# Designing a minibinder for 5-hydroxyisourate hydrolase

The target is 5-hydroxyisourate hydrolase: MAEVGKGTLTTHVLNTATGLPAAGLAVRLAQLQEPGPQWTELAQRHTDADGRCQSLLAPEQAKAGTYKLHFETAEYWQGLGHTSFYPFVEVIFIITDPTQKLHVPLLISPYSYTTYRGS

The starting binder is: SDEDEARRIEFRREAVRILARILEYLARNGRDDDVIELIDEILMFMMRGDLTRERIEEIIARARALIESEHSGEELQSLLRQLIDVLERRLRQ

Structure prediction before any mutation:
């Protein structure tokens, strides 16, 4: 079975105040250049109706290295009439084996966020 | 109906609250891949609105199996029981 339809990197974003997906939230993926400190943008997406971004990293782009996901969380909260303590959230992580699936969820409220390495 | 929607909202809030406490437990006590898999599955189905009776029952069975495993401590067992209580209440709605 080819990896078609499966991203090597996925995320989903949950609004913890409502328990609903954070849909329509802008997400950008970048990889750290070596030598740094510059970042190369690889993808721009919006979370879908389920709060997910799939296929953030194309197979031909997948390399071991340091990556970041940039989530426009303040824009999302402002659209709902809330002021966010964070102007955005960035999650920086390491990909060691680019052939493995990687899932990096984000749980957000206006004043808190949680991320973890999913399954 | 409005009552059904209120119950669904409350269920989701309770579920998210318990899952967040489990994530905090794992941050303090170390990653447990089986527990992470359970959390990810619950979030996936709940966010899709696809948490059917059959899926809830399967999740409850998996949570009970985790409670019975040798590596789960008292705090994790308590959190998983609270999760099961929330899920069982949802089944009765």
């Amino acid at each position: 079975m080819a990896e078609v339809g499966k991203g090597t990197l996925t995320t989903h974003v949950l609004n913890t105040a409502t328990g609903l997906p954070a849909a329509g939230l802008a997400v950008r993926l970048a990889q750290l250049q070596e030598p740094g400190p510059q970042w190369t943008e690889l993808a721009q997406r919006h979370t879908d109706a389920d709060g997910r971004c799939q296929s953030l990293l194309a197979p031909e782009q997948a390399k071991a290295g340091t990556y970041k996901l940039h989530f426009e969380t303040a824009e999302y909260w402002q659209g709902l009439g809330h002021t966010s303590f964070y102007p955005f959230v960035e999650v920086i992580f390491i990909i060691t084996d680019p052939t493995q699936k990687l899932h990096v969820p984000l749980l957000i409220s206006p004043y808190s966020y949680t991320t973890y390495r999913g399954s | 109906s409005d009552e059904d929607e209120a119950r669904r909202i409350e269920f989701r809030r309770e579920a998210v609250r318990i899952l967040a406490r489990i994530l905090e437990y794992l941050a303090r006590n170390g990653r447990d891949d089986d527990v992470i898999e359970l959390i990810d599955e619950i979030l996936m189905f709940m966010m899709r609105g696809d948490l059917t009776r059959e899926r809830i029952e399967e999740i409850i069975a998996r949570a009970r199996a985790l409670i019975e495993s040798e590596h789960s401590g008292e705090e994790l067992q308590s959190l998983l029981r609270q999760l099961i209580d929330v899920l069982e209440r949802r089944l009765r709605q």

All structures and binding outcomes here are computed predictions, not laboratory measurements.

## The second helix and the loop that follows it

The first design, D40Q+R48H, ranks far worse than the starting binder, which serves as the initial baseline. Binder D40 hydrogen-bonds to target Y116 and S119, while binder R48 forms a salt bridge with target D50. The variant has no reliable predicted placement, so the loss of either charge could be responsible.

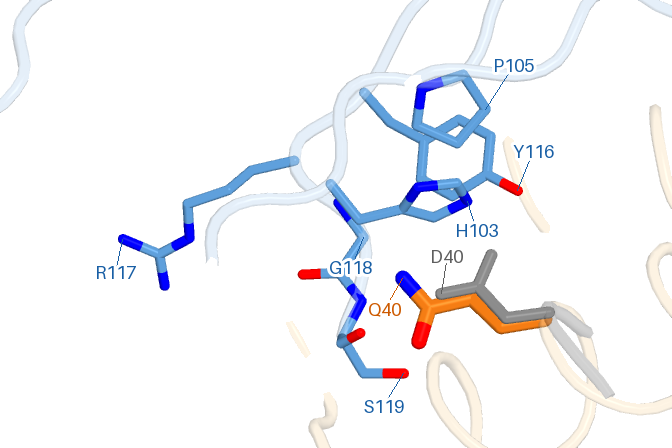
D40Q overlaid on the baseline pose, with the old side chain gray, the new one orange and target residues, including Y116 and S119, blue. The close-ups each come from a single predicted structure, whose polar contacts are dashed; a bond that most other predictions lack is treated as absent in the text.

Computed binding goes down sharply with I36R+M44L+R48V. In the baseline, binder I36 rests against target Y116 and G118, and M44 grazes target R52. Putting a charge at 36 while removing the R48 salt bridge may be costly, but the new complex is too uncertain to tell.

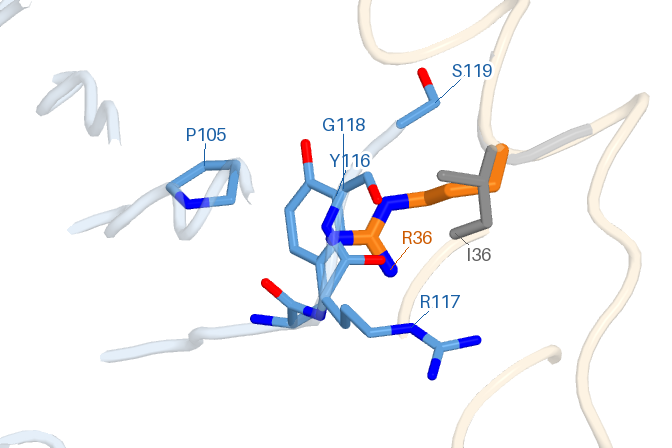
I36R overlaid on the baseline pose, near target Y116 and G118.

E37M+L43F leaves predicted binding about the same. Binder position 37 only brushes target S119 with either side chain. At 43, phenylalanine settles against target L14 and L107, which leucine hardly reaches. The added packing brings no evident net gain, and the baseline stays.

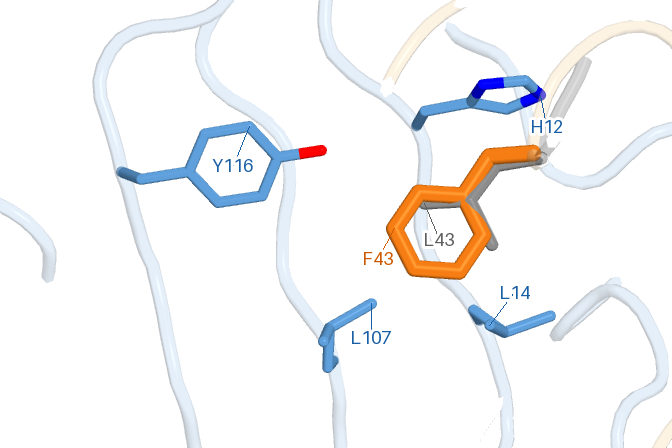
L43F among target H12, L14, L107 and Y116.

## The first helix and the connecting loop

The calculation strongly disfavors R12E+V16I+R31N. In the baseline, binder R12 lies on target G19 and L20, V16 meets target L14 and T16, and R31 hydrogen-bonds to the backbone of target R117 and G118. Replacing both arginines may loosen separate anchors, although no dependable pose emerges to confirm this.

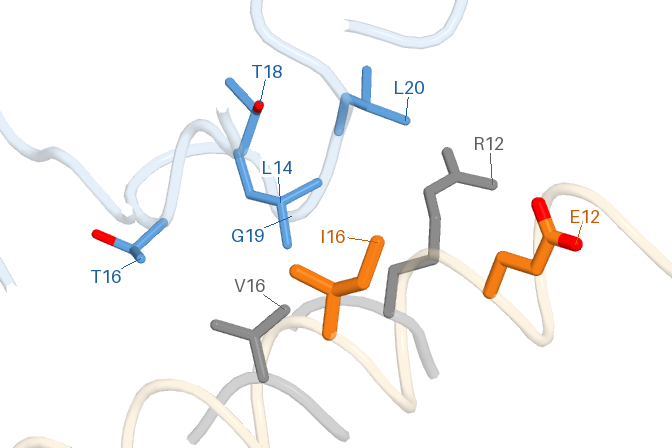
V16I and R12E beside target L14, T16, G19 and L20.

R12I+R31D is expected to hurt binding. Aspartate might seem a better neighbor for positively charged target R117, but its side chain cannot donate the hydrogen bonds that binder R31 gives to the target backbone. With R12 also replaced and the variant's placement uncertain, that explanation remains tentative.

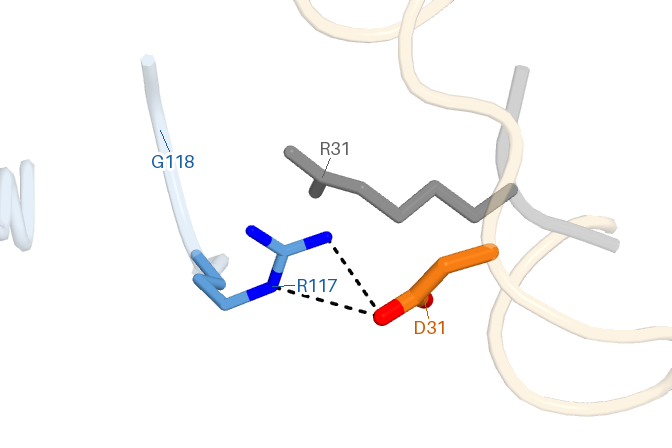
R31D near target R117 and G118.

## Around target H12 and R52

M44D+M47S+D50E is predicted to boost binding greatly and becomes the baseline. Binder D44 forms a salt bridge with target R52, which methionine only grazed. Binder S47 gives up methionine's packing against target H12 and L14, keeps contact with P21, and hydrogen-bonds to H12 and the backbone of target D50. Binder M46 also gains contact with target G19. Binder position 50 has no lasting contact before or after, so the new polar pairings are the likeliest cause, though neither is tested alone.

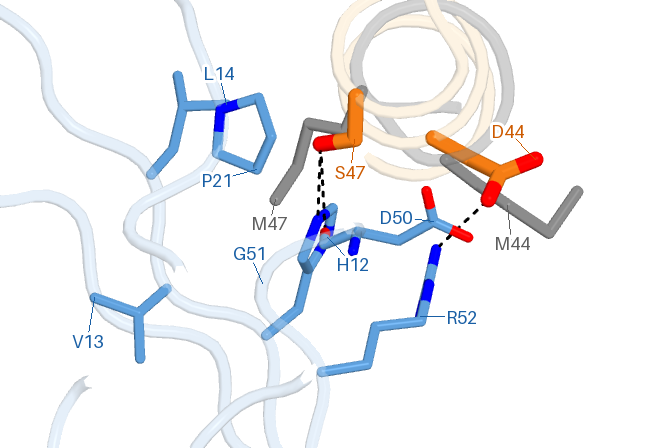
M47S and M44D with target H12, P21, D50 and R52.

## The target's leucines and the flanking loops

R12H+V16N ranks far worse than this new baseline. Histidine retains binder R12's hydrogen bond to the backbone of target G19 but loses contact with target L20. Asparagine only skims target T16, where valine packed, and binder M46 leaves target G19. The preserved hydrogen bond apparently cannot compensate for thinner packing.

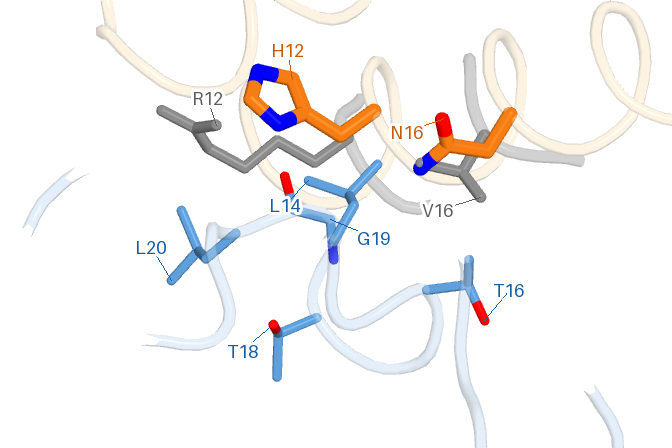
R12H and V16N near target T16, G19 and L20.

With L23M+L43S, computed binding goes down steeply. Binder M23 keeps leucine's contact with target Y116 and adds T114, whereas S43 no longer packs against target L107. A small polar side chain facing this hydrophobic surface is the more plausible liability.

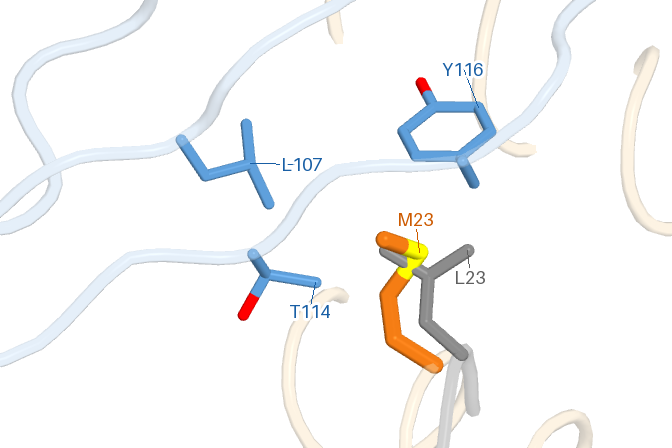
L23M beside target L107, T114 and Y116.

L43W+D44E is also heavily disfavored by the calculation. Tryptophan spreads beyond target L107 to H12, V13, L14, P105, L106 and Y116, and glutamate preserves the salt bridge to target R52. These contacts do not explain the decline, though the larger side chains may crowd the interface.

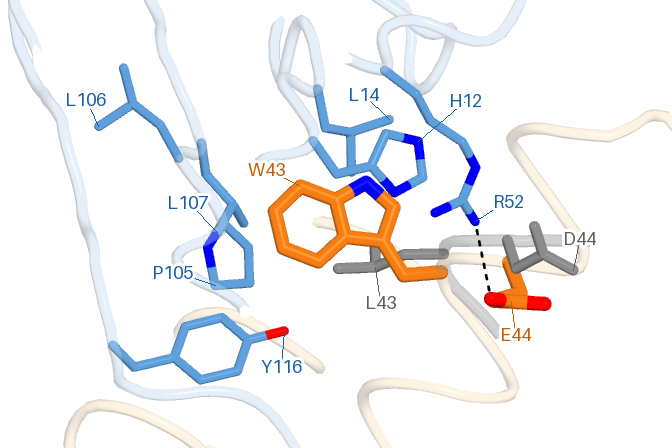
L43W and D44E among target H12, L14, R52, L107 and Y116.

R31H+M46N is predicted to diminish binding substantially. Binder H31 hydrogen-bonds to target R117 but lacks arginine's hold on the backbone of G118, and N46 loses methionine's contact with target G19. Binder R13 gains packing against target T18, seemingly too little to offset these losses.

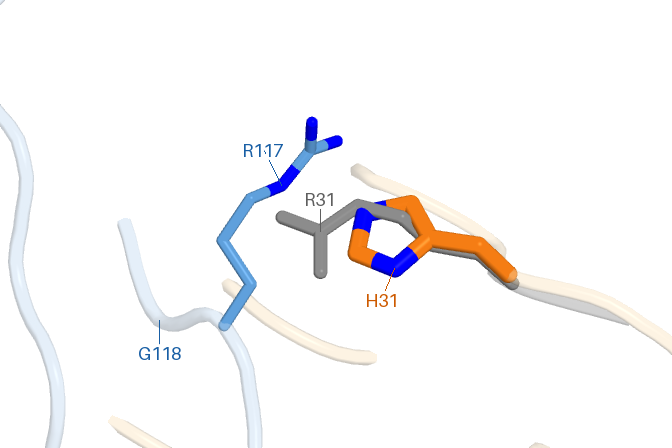
R31H next to target R117 and G118.

The next design, R12L+R31G, ranks far worse. Leucine still covers target G19 and L20 but cannot supply arginine's hydrogen bond, while glycine at binder position 31 makes no lasting contact. Both substitutions remove bonds to the target backbone, which suggests that the arginines contribute more than bulk.

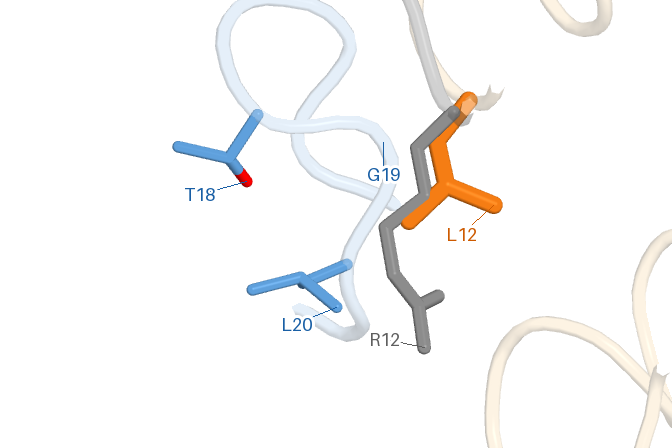
R12L with target T18, G19 and L20.

R13V+M46L is expected to help binding, and both substitutions join the baseline. Binder position 13 trades a hydrogen bond to the backbone of target A17 for packing against T18. Binder L46 only brushes target G19 and P21, where methionine packed against G19. Valine may suit the methyl group of the target threonine, but the contacts do not clearly account for the gain.

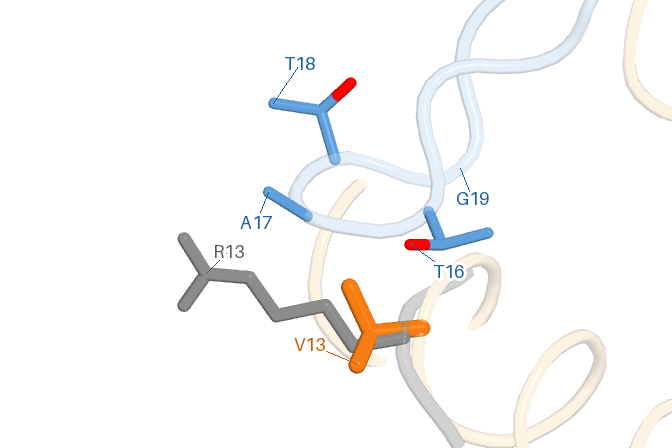
R13V beside target A17 and T18.

## The central patch and its polar borders

Computed binding goes down markedly with D40V+S47N. Valine cannot reproduce the hydrogen bonds from binder D40 to target Y116 and S119, and asparagine may be too large for serine's place between target H12, P21 and D50. Both ideas rest on the baseline, because the variant cannot be positioned reliably.

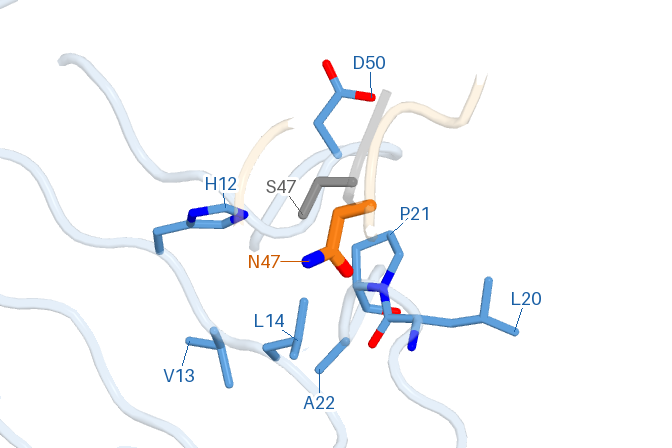
S47N overlaid on the baseline pose, near target H12, P21 and D50.

The calculation favors A20L+L43M, which is carried forward. Binder L20 reaches target T114, whereas alanine had no steady partner. Position 43 shifts from target L107 and Y116 to H12, L14 and L107. Elsewhere, binder I9 gains target L20 and binder L46 gains target L14, while I36 loses target Y116. Flexible methionine and the added leucine may together fit the nonpolar surface more closely, without the bulk of tryptophan.

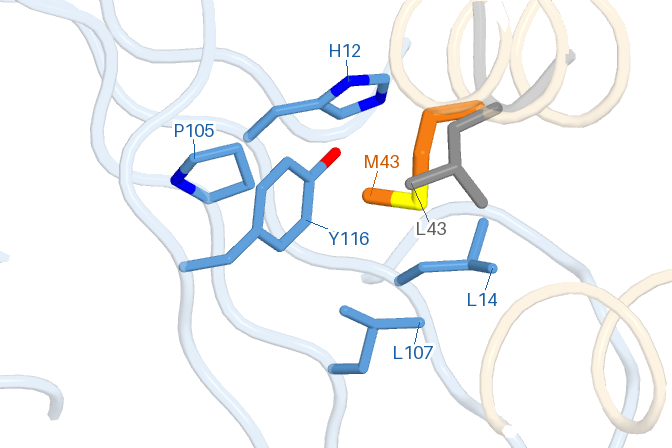
L43M among target H12, L14, L107 and Y116.

Against the updated baseline, R31D+R48Y ranks worse. Binder D31 forms a salt bridge with target R117, and Y48 lies against target D50, which R48 now scarcely touches. However, R31's bonds to the backbone of target R117 and G118 are gone. They may be worth more than matching the nearby charge.

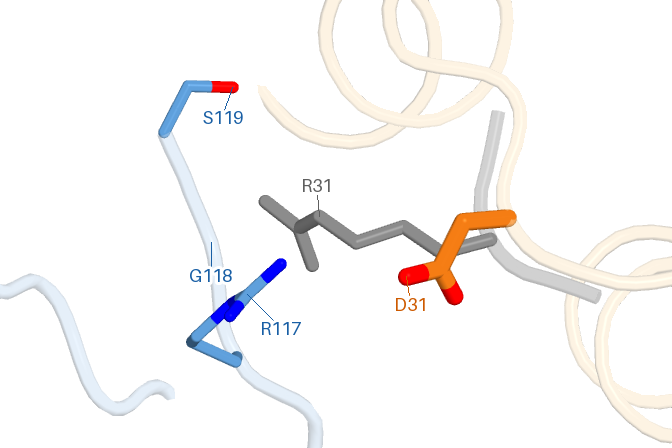
R31D with target R117, G118 and S119.

D44N+L46V is expected to hurt binding considerably. The salt bridge to target R52 becomes a hydrogen bond, and the shorter valine loses target L14. Although binder L20 gains target L107, binder I9 loses target L20, and R12 and R31 lose their bonds to target G19 and G118, respectively. Such distant effects suggest that modest substitutions can shift how the whole binder sits.

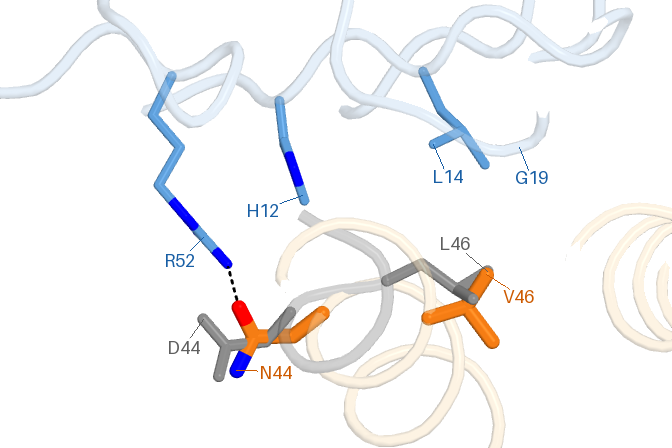
D44N and L46V near target L14, G19 and R52.

## The amino-terminal edge and the second helix's nonpolar face

D2S+I9M makes essentially no difference to computed binding, so the baseline is retained. Binder position 2 has no persistent target contact in either form. Binder M9 keeps isoleucine's contact with target T18 but loses target L20, suggesting some tolerance at this edge.

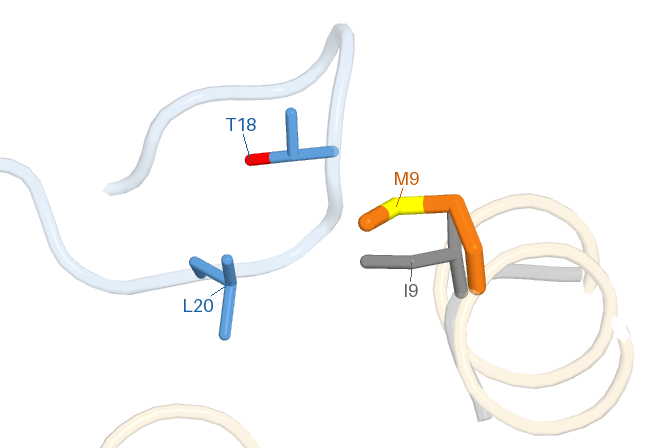
I9M beside target T18 and L20.

I36K+M43V+L46A is predicted to diminish binding severely. In the baseline, binder I36 meets target G118, M43 covers target H12, L14 and L107, and L46 also rests on L14. The variant yields no trustworthy pose. Shrinking two hydrophobic side chains probably leaves this patch underfilled, and the new charge at 36 may contribute.

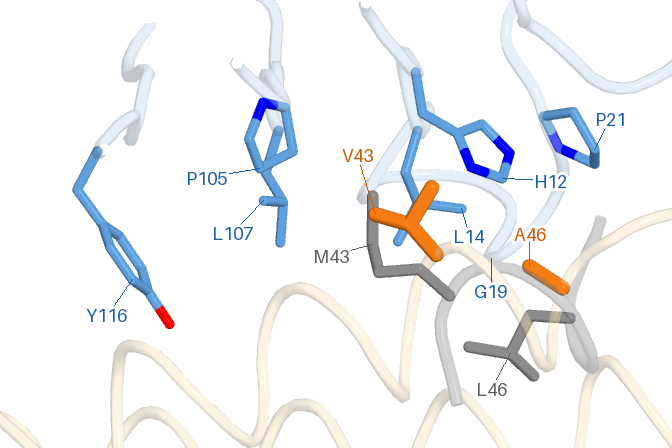
M43V and L46A near target H12, L14 and L107.

## What the target wants from a binder

The best design combines R13V+A20L+L43M+M44D+M46L+M47S+D50E and ranks far better than the start, with a confidently predicted interface.

Its sequence is: SDEDEARRIEFRVEAVRILLRILEYLARNGRDDDVIELIDEIMDFLSRGELTRERIEEIIARARALIESEHSGEELQSLLRQLIDVLERRLRQ

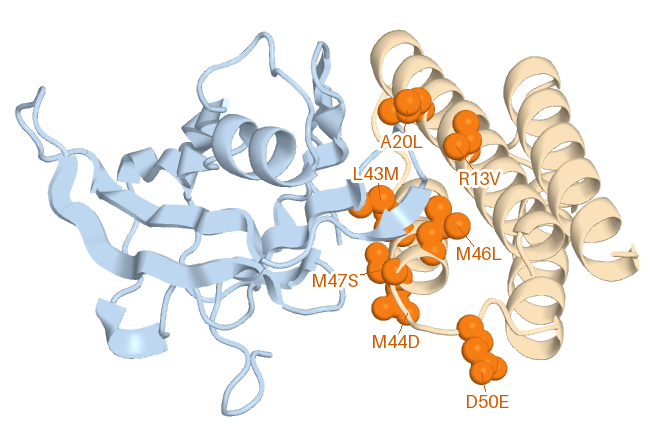
The final complex, with the target pale blue, the binder pale orange and side chains that differ from the start as orange spheres.

The predictions favor a hydrophobic center of medium-sized side chains: binder M43 and L46 over target L14, with M43 also reaching H12 and L107. Binder L20 meets target T114, L23 and I39 meet target Y116, and I36 meets target G118. Binder I9, V13 and V16 extend this nonpolar cover across target T16, T18 and L20.

Around that center, they favor specific polar partners: aspartate at binder position 44 for target R52, serine at 47 for target H12 and the D50 backbone, and aspartate at 40 for target Y116 and S119. Arginines at binder positions 12 and 31 hold the target backbone, the first at G19 and the second at R117 and G118.

Because substitutions are tested in groups, these individual preferences remain inferences. The calculations argue against replacing either arginine, neutralizing either aspartate, putting a positive charge at 36, shrinking 43 or 46, or enlarging 43 to tryptophan.